# Changing an antibody Fv against a glyoxalase-like protein

The target was a glyoxalase-like domain-containing protein from Actinomycetes, possibly a single domain of it.

Target sequence: MGCLVSHTTVDCRNAYDLSEWWKSLLGYRDIEGDPNQPGHEECMIQDPATGHRILFIEVPEEKQTKNRLHFDLRPRESSRDEEVQRLIDTGATVVADLRGTDGRGTGWVVFADPEDNEFCVLRSEAELDAARTREAEASAPAEAPSV

The site was largely acidic. Its loops carried D34, E41, E61 and E62, along with R13, G39, H40, V59 and P60. Its strands contributed E42 and E58 and the nonpolar M44, L55 and I57.

Starting antibody Fv: VH: QVQLTESGPGLVAPSQSLSITCTVSGFSLTGFHVHWVRQPPGKGLEWLVVILGYGMTAYNSALKSRLSISKDNSKSQVFLKMNSLQTDDTAMYYCARGLVMDYWGQGTTLTVSS VL: DIELTQSPATLSVTPGDSVSLSCRASQSISKYLHWYQQKSHESPRLLIKYASELESGIPSRFSGSGSGTDFTLSINSVETEDFGMYFCQQNATYPRTFGGGTKLEIK

Modelled complex:
């Protein structure tokens, strides 16, 4: 007994524009044979590596309060700080900069997407591995996202 | 070139079931909602049901025990079924596209009569 | 369910008159109210979406206003092709609902 997660659904005002923004950020693709197009009220994107799908579906109501669920993202190829700068340059809004200042490179940044959905950008897996290697005597710091 | 076309049986006896089809062209059924709306002769519009692009549905509260909606995306067809027909189910049945219903079919008449 | 009440039920006018049609919701629906025209033996036609946005291809003599519970469709200088039924429809919540309609007829 129980359920499986079919996909993640994001209610939005403009499914095509928002799904394209997230598609570019995540490196996801359209569903094969079902391309998303401007004006579509529902747009699905999929991670080609894992099969994870995100459905963007247009709803009449606007966002009223902060999200109770959010994505925690790690850069695939870049450092956290490089990805943070890239997101600023592509129009994501910084909601809170929670990066540590002690030279250890800890912490994360909270962003809002173009429709004000909050998400976090964490250190990459490579950055975590490097930090764990430098601190072999101590437990590697656990990164705990917070929004 | 968005087009929706309803087809159905025309005449059905009471207590039987309705099965009507909306055939669409010019858009993908995964990209848009499709609604069914009916209009009894000389009366107003009554929203019945919607199917969303990826299969979620919502129903008219009073009719939901008698309605079902499904679709075949590859055939560009949306299907409405209604059970236990009564004479007051006599109406024009329309399918319509979108979160805001911007394109409508021409409708198909259902008459429920002995 | 959200009930939409349209008034008047019938509005008799001469071409060239300006008119307003009312739609009142039983609870706030913000701006999620849409207006349709239906001529005899035709399917409904979308005129106004989201209370005030004119649909592409609709003449500028049509306009919509309102928010919350009270909405108005205005026709500035009615033309002979404008006679017919007018319905409001909400998509703030499920189930979707229509108003009972206002008939615009020639005086």
């Amino acid at each position: 007994m129980g359920c499986l997660v079919s996909h993640t659904t994001v209610d939005c005002r403009n499914a095509y524009d928002l799904s394209e923004w997230w598609k570019s950020l995540l490196g996801y693709r359209d569903i094969e044979g079902d391309p998303n197009q401007p004006g579509h009220e529902e747009c699905m994107i999929q991670d080609p590596a894992t099969g994870h799908r995100i459905l963007f579906i247009e709803v009449p109501e606007e966002k009223q309060t902060k999200n109770r669920l959010h994505f925690d993202l790690r850069p695939r190829e870049s450092s956290r700080d490089e990805e943070v700068q890239r997101l600023i340059d592509t129009g994501a809004t910084v909601v809170a900069d929670l990066r540590g200042t002690d030279g250890r490179g800890t912490g994360w940044v909270v962003f809002a997407d173009p429709e004000d959905n909050e998400f976090c950008v964490l250190r990459s897996e490579a950055e975590l591995d490097a930090a764990r290697t430098r601190e072999a005597e101590a437990s590697a710091p656990a990164e705990a996202p917070s929004v | 070139q968005v087009q929706l076309t309803e087809s159905g049986p025309g005449l059905v006896a009471p207590s039987q079931s309705l099965s009507i089809t909306c055939t669409v062209s010019g858009f993908s059924l995964t990209g848009f909602h499709v609604h069914w709306v009916r209009q009894p002769p000389g009366k107003g519009l009554e929203w019945l049901v919607v199917i969303l692009g990826y299969g979620m549905t919502a129903y008219n509260s009073a009719l939901k025990s008698r309605l079902s909606i499904s679709k075949d995306n590859s055939k560009s067809q949306v299907f409405l079924k209604m059970n236990s027909l009564q004479t007051d189910d006599t109406a024009m049945y329309y399918c319509a596209r979108g979160l805001v219903m911007d394109y409508w079919g021409q409708g198909t008449t259902l008459t429920v009569s002995s | 369910d959200i009930e939409l009440t349209q008034s008047p039920a019938t509005l008799s006018v001469t071409p060239g008159d300006s008119v307003s049609l009312s739609c009142r919701a039983s609870q706030s629906i913000s701006k999620y109210l849409h207006w349709y025209q239906q001529k005899s033996h035709e399917s409904p036609r979308l005129l106004i979406k989201y209370a005030s946005e004119l649909e592409s291809g609709i003449p500028s003599r049509f306009s919509g206003s309102g928010s919350g519970t009270d909405f108005t469709l205005s026709i500035n200088s009615v033309e002979t092709e404008d006679f017919g039924m007018y319905f409001c429809q909400q998509n703030a919540t499920y189930p979707r609902t229509f108003g009972g309609g206002t008939k615009l007829e020639i005086k």

Residues are numbered sequentially along each chain, not by an antibody convention. Structures and outcomes alike were computed, with no assay behind them. Each design was made from, and compared with, the best one so far, called the template.

## Heavy-chain Y54G

With heavy-chain Y54G, the complex was predicted to be far less stable. This CDR-H2 tyrosine had hydrogen-bonded to target D34 and rested against E42, M44 and L55, while its backbone bonded to E42. Glycine offered no side chain to cover that partly nonpolar patch, which may explain why the antibody could not be placed reliably.

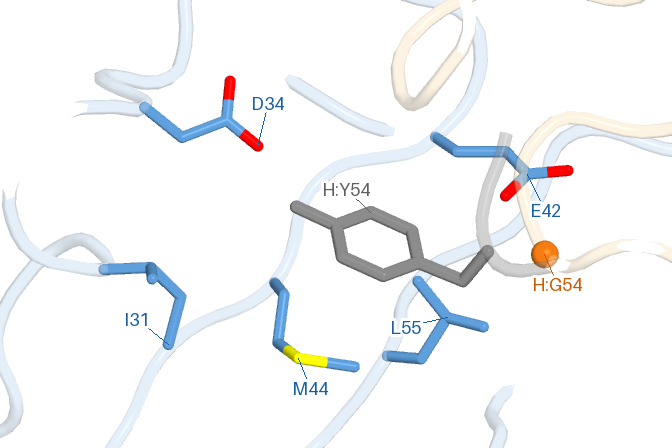
Heavy-chain Y54G, with the old side chain in gray, the new residue in orange and target I31, D34, E42, M44 and L55 in blue. Each close-up shows one of several predicted models, with close polar atoms joined by dashes; some don't hold up in repeat predictions, and the text doesn't count them.

## Heavy-chain Y54N

Heavy-chain Y54N left the antibody a much weaker predicted binder, again without a dependable binding arrangement. Asparagine can form hydrogen bonds, but it was probably too short and polar to replace a ring lying against target M44 and L55. The template kept its tyrosine.

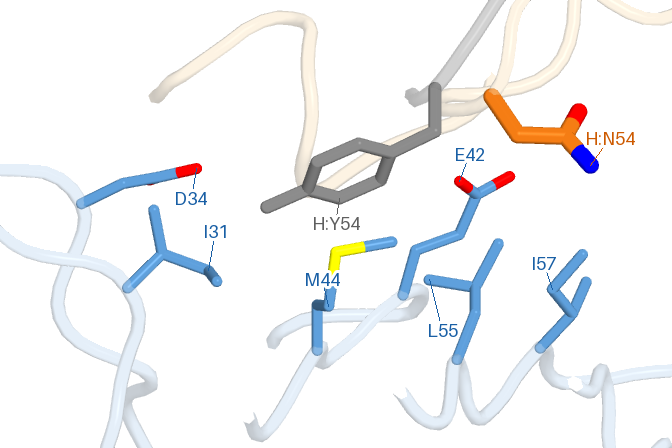
Heavy-chain Y54N beside target D34, E42, M44, L55 and I57.

## Heavy-chain D102A

Against the template, heavy-chain D102A was computed to bind more strongly. Neither residue at this CDR-H3 position touched the target consistently, so contacts did not explain the gain. Shedding a negative charge may have eased long-range repulsion from the acidic site. This design became the template.

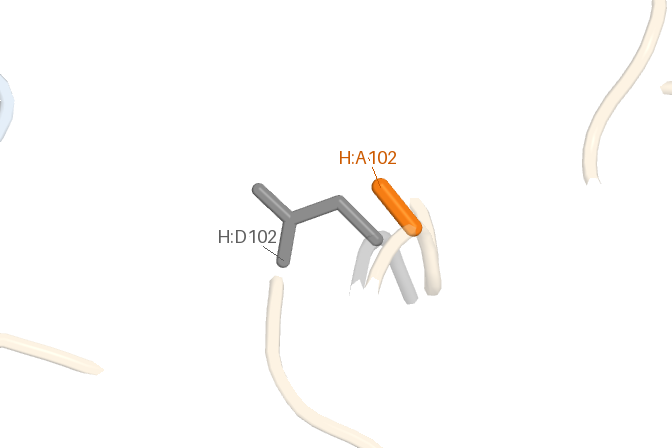
Heavy-chain D102A, with no target residue near enough to draw.

## Light-chain N91Q

Once the antibody acquired light-chain N91Q, the modelled complex was far less stable. The CDR-L3 asparagine had sat against target P60. Glutamine only grazed that proline, and heavy-chain L99 lost its own contact with it. One extra methylene apparently disturbed a close fit involving both chains, and the change was dropped.

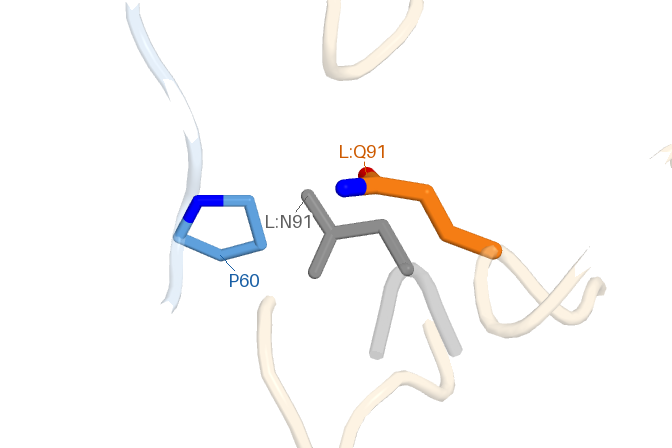
Light-chain N91Q next to target P60.

## Light-chain Y94R

Light-chain Y94R made the antibody a weaker binder in the prediction and was not kept. Neither tyrosine nor arginine at this CDR-L3 position made a lasting target contact, so the cause was unclear. Added positive charge was evidently no guarantee of improvement against an acidic site.

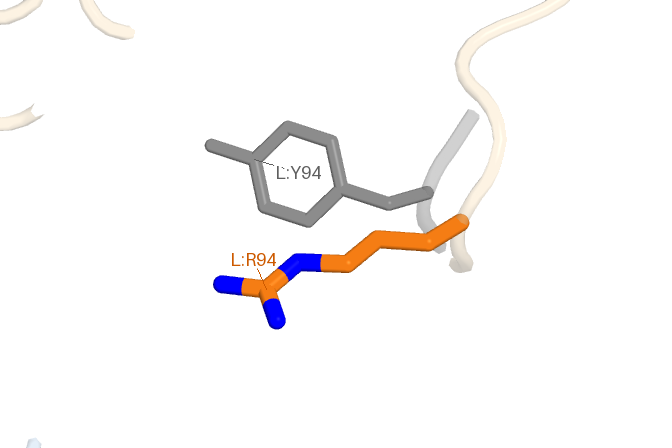
Light-chain Y94R, with no target residue within drawing range.

## Heavy-chain L52E

Relative to the template, predicted binding with heavy-chain L52E was far weaker. This CDR-H2 leucine had leaned on target I57 in the starting design and on E42 in the template. Glutamate likely brought a repelling charge close to target E42, though the modelled complex was too uncertain to confirm it. Leucine stayed.

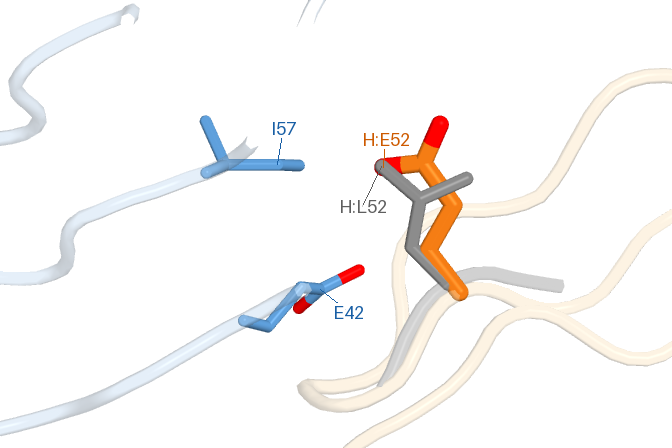
Heavy-chain L52E near target E42 and I57.

## Heavy-chain V100L

With heavy-chain V100L, the complex was expected to be about as stable as before. Neither side chain at this CDR-H3 position engaged the target steadily, which fitted the small effect of a conservative swap. The template retained valine.

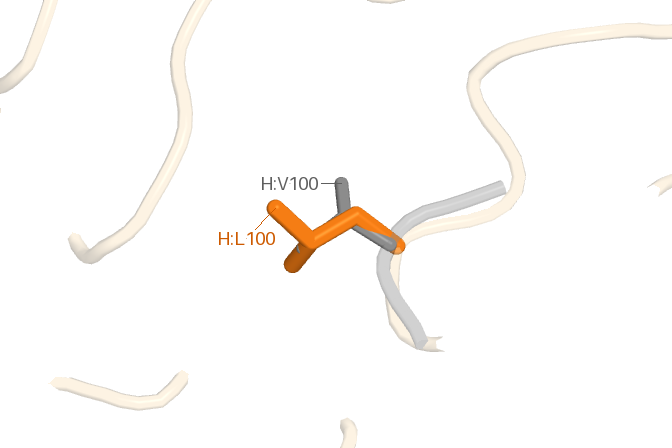
Heavy-chain V100L, with no target residue close enough to appear.

## Light-chain Y32K and N91Y

Light-chain Y32K and N91Y together left a far weaker predicted binder, with no reliable placement on the target. Light-chain Y32, in CDR-L1, had covered target P60 and E61 and hydrogen-bonded to the backbone of P60 and E62. Light-chain N91 had also touched that proline. Losing one ring, crowding in another, or both could have spoiled the fit, and neither change was kept.

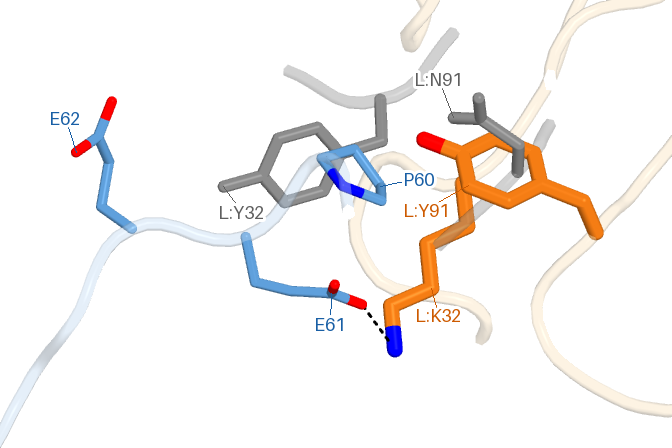
Light-chain Y32K and N91Y around target P60, E61 and E62.

## Heavy-chain F32Y and H33R

Compared with the template, heavy-chain F32Y with H33R gave stronger computed binding. In CDR-H1, the tyrosine preserved phenylalanine's packing against target G39, H40 and E41 and added a hydrogen bond to the G39 backbone. The histidine had hydrogen-bonded to target E41 and E42 and lain against E42. Arginine instead formed a salt bridge with E41 and a hydrogen bond to the E58 backbone.

An added hydroxyl and a long, positive side chain both plausibly suited this oxygen-rich surface, so neither could be credited alone. Both joined heavy-chain D102A in the template.

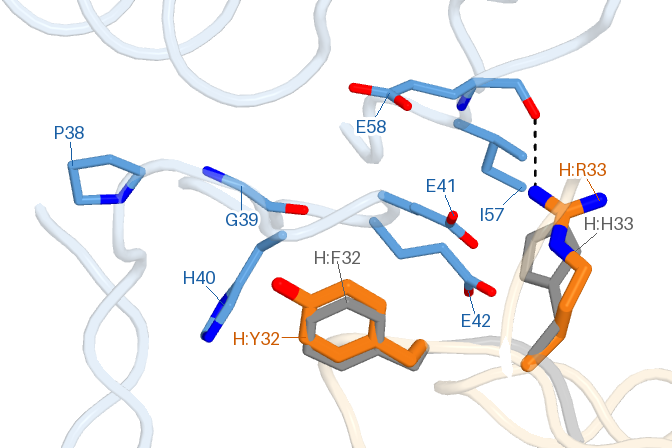
Heavy-chain F32Y and H33R with target G39, H40, E41, E42 and E58.

## Heavy-chain L99Y and light-chain Y32R

When the antibody took on heavy-chain L99Y and light-chain Y32R, predicted stability fell sharply. The CDR-H3 leucine had nestled against target E58, V59 and P60. Tyrosine kept the backbone hydrogen bond to target E41 but packed only against P60. Heavy-chain R33 also lost its bond to the target E58 backbone, and light-chain N91 lost touch with P60.

The new light-chain arginine still lay against target P60 and E61 and added a salt bridge to E61, while heavy-chain R33 gained one to target E42. These charge pairs apparently could not offset the poorer fit. Both changes were discarded, their separate effects unknown.

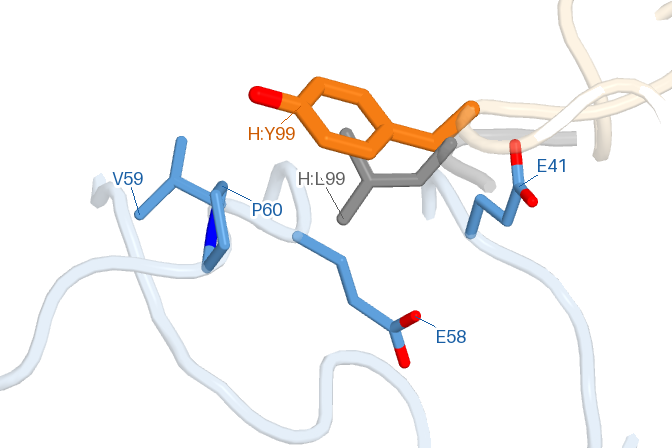
Heavy-chain L99Y among target E41, E58, V59 and P60.

## Heavy-chain Y32Q

Heavy-chain Y32Q left the antibody a weaker binder as modelled. Glutamine maintained the hydrogen bond to the target G39 backbone but gave up the packing along G39, H40 and E41. This suggested that the ring's broad surface mattered in its own right, and tyrosine remained.

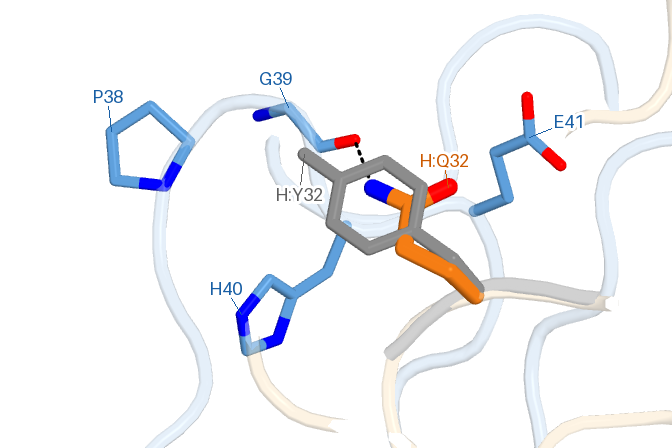
Heavy-chain Y32Q alongside target P38, G39, H40 and E41.

## Heavy-chain Y32V and R33T

Set against the template, heavy-chain Y32V with R33T was predicted to bind far more weakly, and no trustworthy arrangement emerged. Valine probably could not cover the target's G39 to E41 loop, and threonine could not form arginine's salt bridge to E41. Either loss might have dominated, and the template stood.

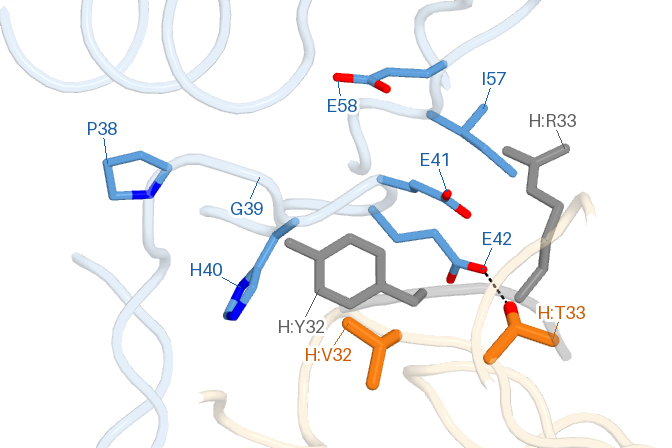
Heavy-chain Y32V and R33T facing target G39, H40, E41, E42 and E58.

## Heavy-chain L99T

With heavy-chain L99T, the computed complex was much less stable. Threonine kept the backbone bond to target E41 and added a side-chain hydrogen bond to it, but lost leucine's packing against E58, V59 and P60. Elsewhere, heavy-chain R33 gained a salt bridge to target E42, and light-chain Y32 a hydrogen bond to the target P60 backbone. These polar gains seemed a poor substitute for nonpolar packing, and leucine was retained.

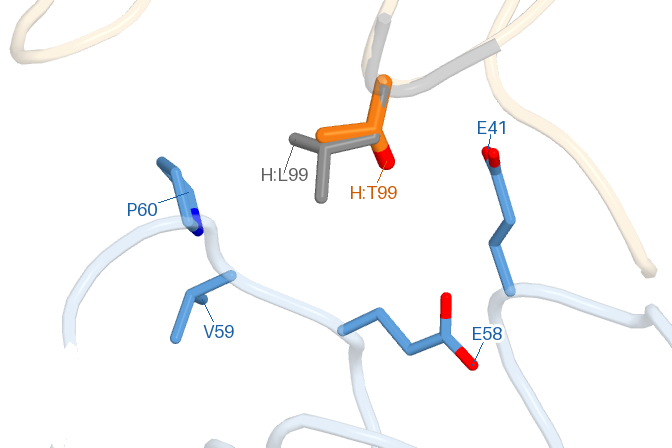
Heavy-chain L99T beside target E41, E58, V59 and P60.

## Heavy-chain Y54R and L99R

Heavy-chain Y54R and L99R made the antibody a far weaker predicted binder, whose position on the target was uncertain. Although the arginines complemented the site's overall charge, they replaced residues that had covered target M44, L55, V59 and P60. Charged groups probably suited those nonpolar patches poorly, though the paired changes could not be judged separately. Neither was adopted.

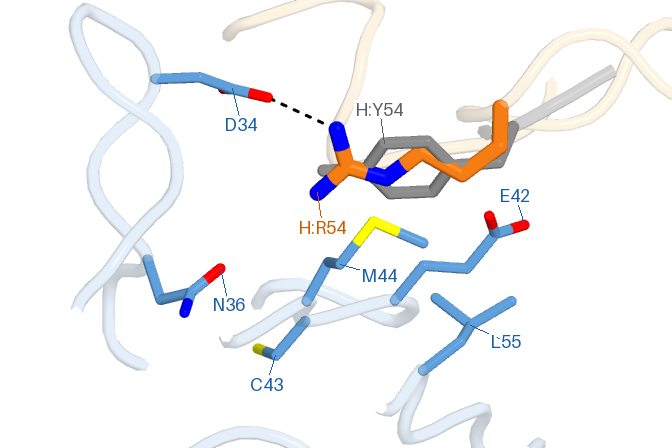
Heavy-chain Y54R near target D34, E42, M44 and L55.

## The resulting design

The best design carried heavy-chain F32Y, H33R and D102A, with the light chain unchanged. It was predicted to bind far better than the starting antibody, and its interface was modelled with moderate confidence.

Final sequence: VH: QVQLTESGPGLVAPSQSLSITCTVSGFSLTGYRVHWVRQPPGKGLEWLVVILGYGMTAYNSALKSRLSISKDNSKSQVFLKMNSLQTDDTAMYYCARGLVMAYWGQGTTLTVSS VL: DIELTQSPATLSVTPGDSVSLSCRASQSISKYLHWYQQKSHESPRLLIKYASELESGIPSRFSGSGSGTDFTLSINSVETEDFGMYFCQQNATYPRTFGGGTKLEIK

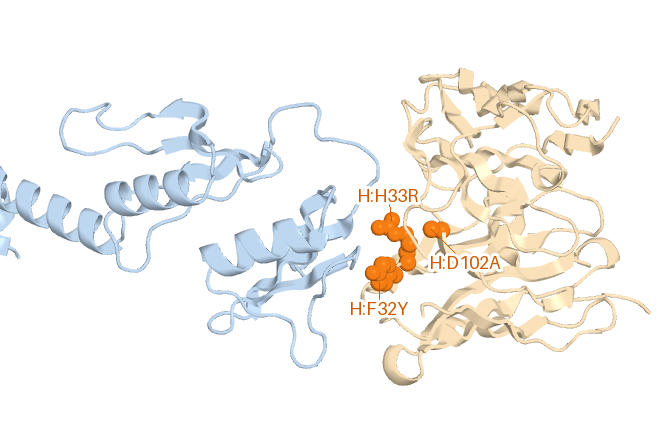
The whole final complex, with the target in pale blue, the antibody in pale orange and heavy-chain F32Y, H33R and D102A as orange spheres.

## What this target wanted from a binder

The predictions favored close packing supported by well-placed polar groups. On the heavy chain, that meant tyrosine at 54 for target D34, M44 and L55, leucine at 99 for target E58 through P60, and leucine at 52 beside target E42. It also meant an aromatic ring at heavy-chain 32 along target G39 to E41, best seen as tyrosine paired with an arginine at 33 that reached E41. On the light chain, the predictions favored keeping aromatic Y32 and compact N91 around target P60.

They disfavored acidic residues at heavy-chain 52 and 102, small or polar replacements for the main packing residues, and extra bulk at light-chain 91. Even on this acidic site, new salt bridges and hydrogen bonds did not rescue predicted binding when packing was lost.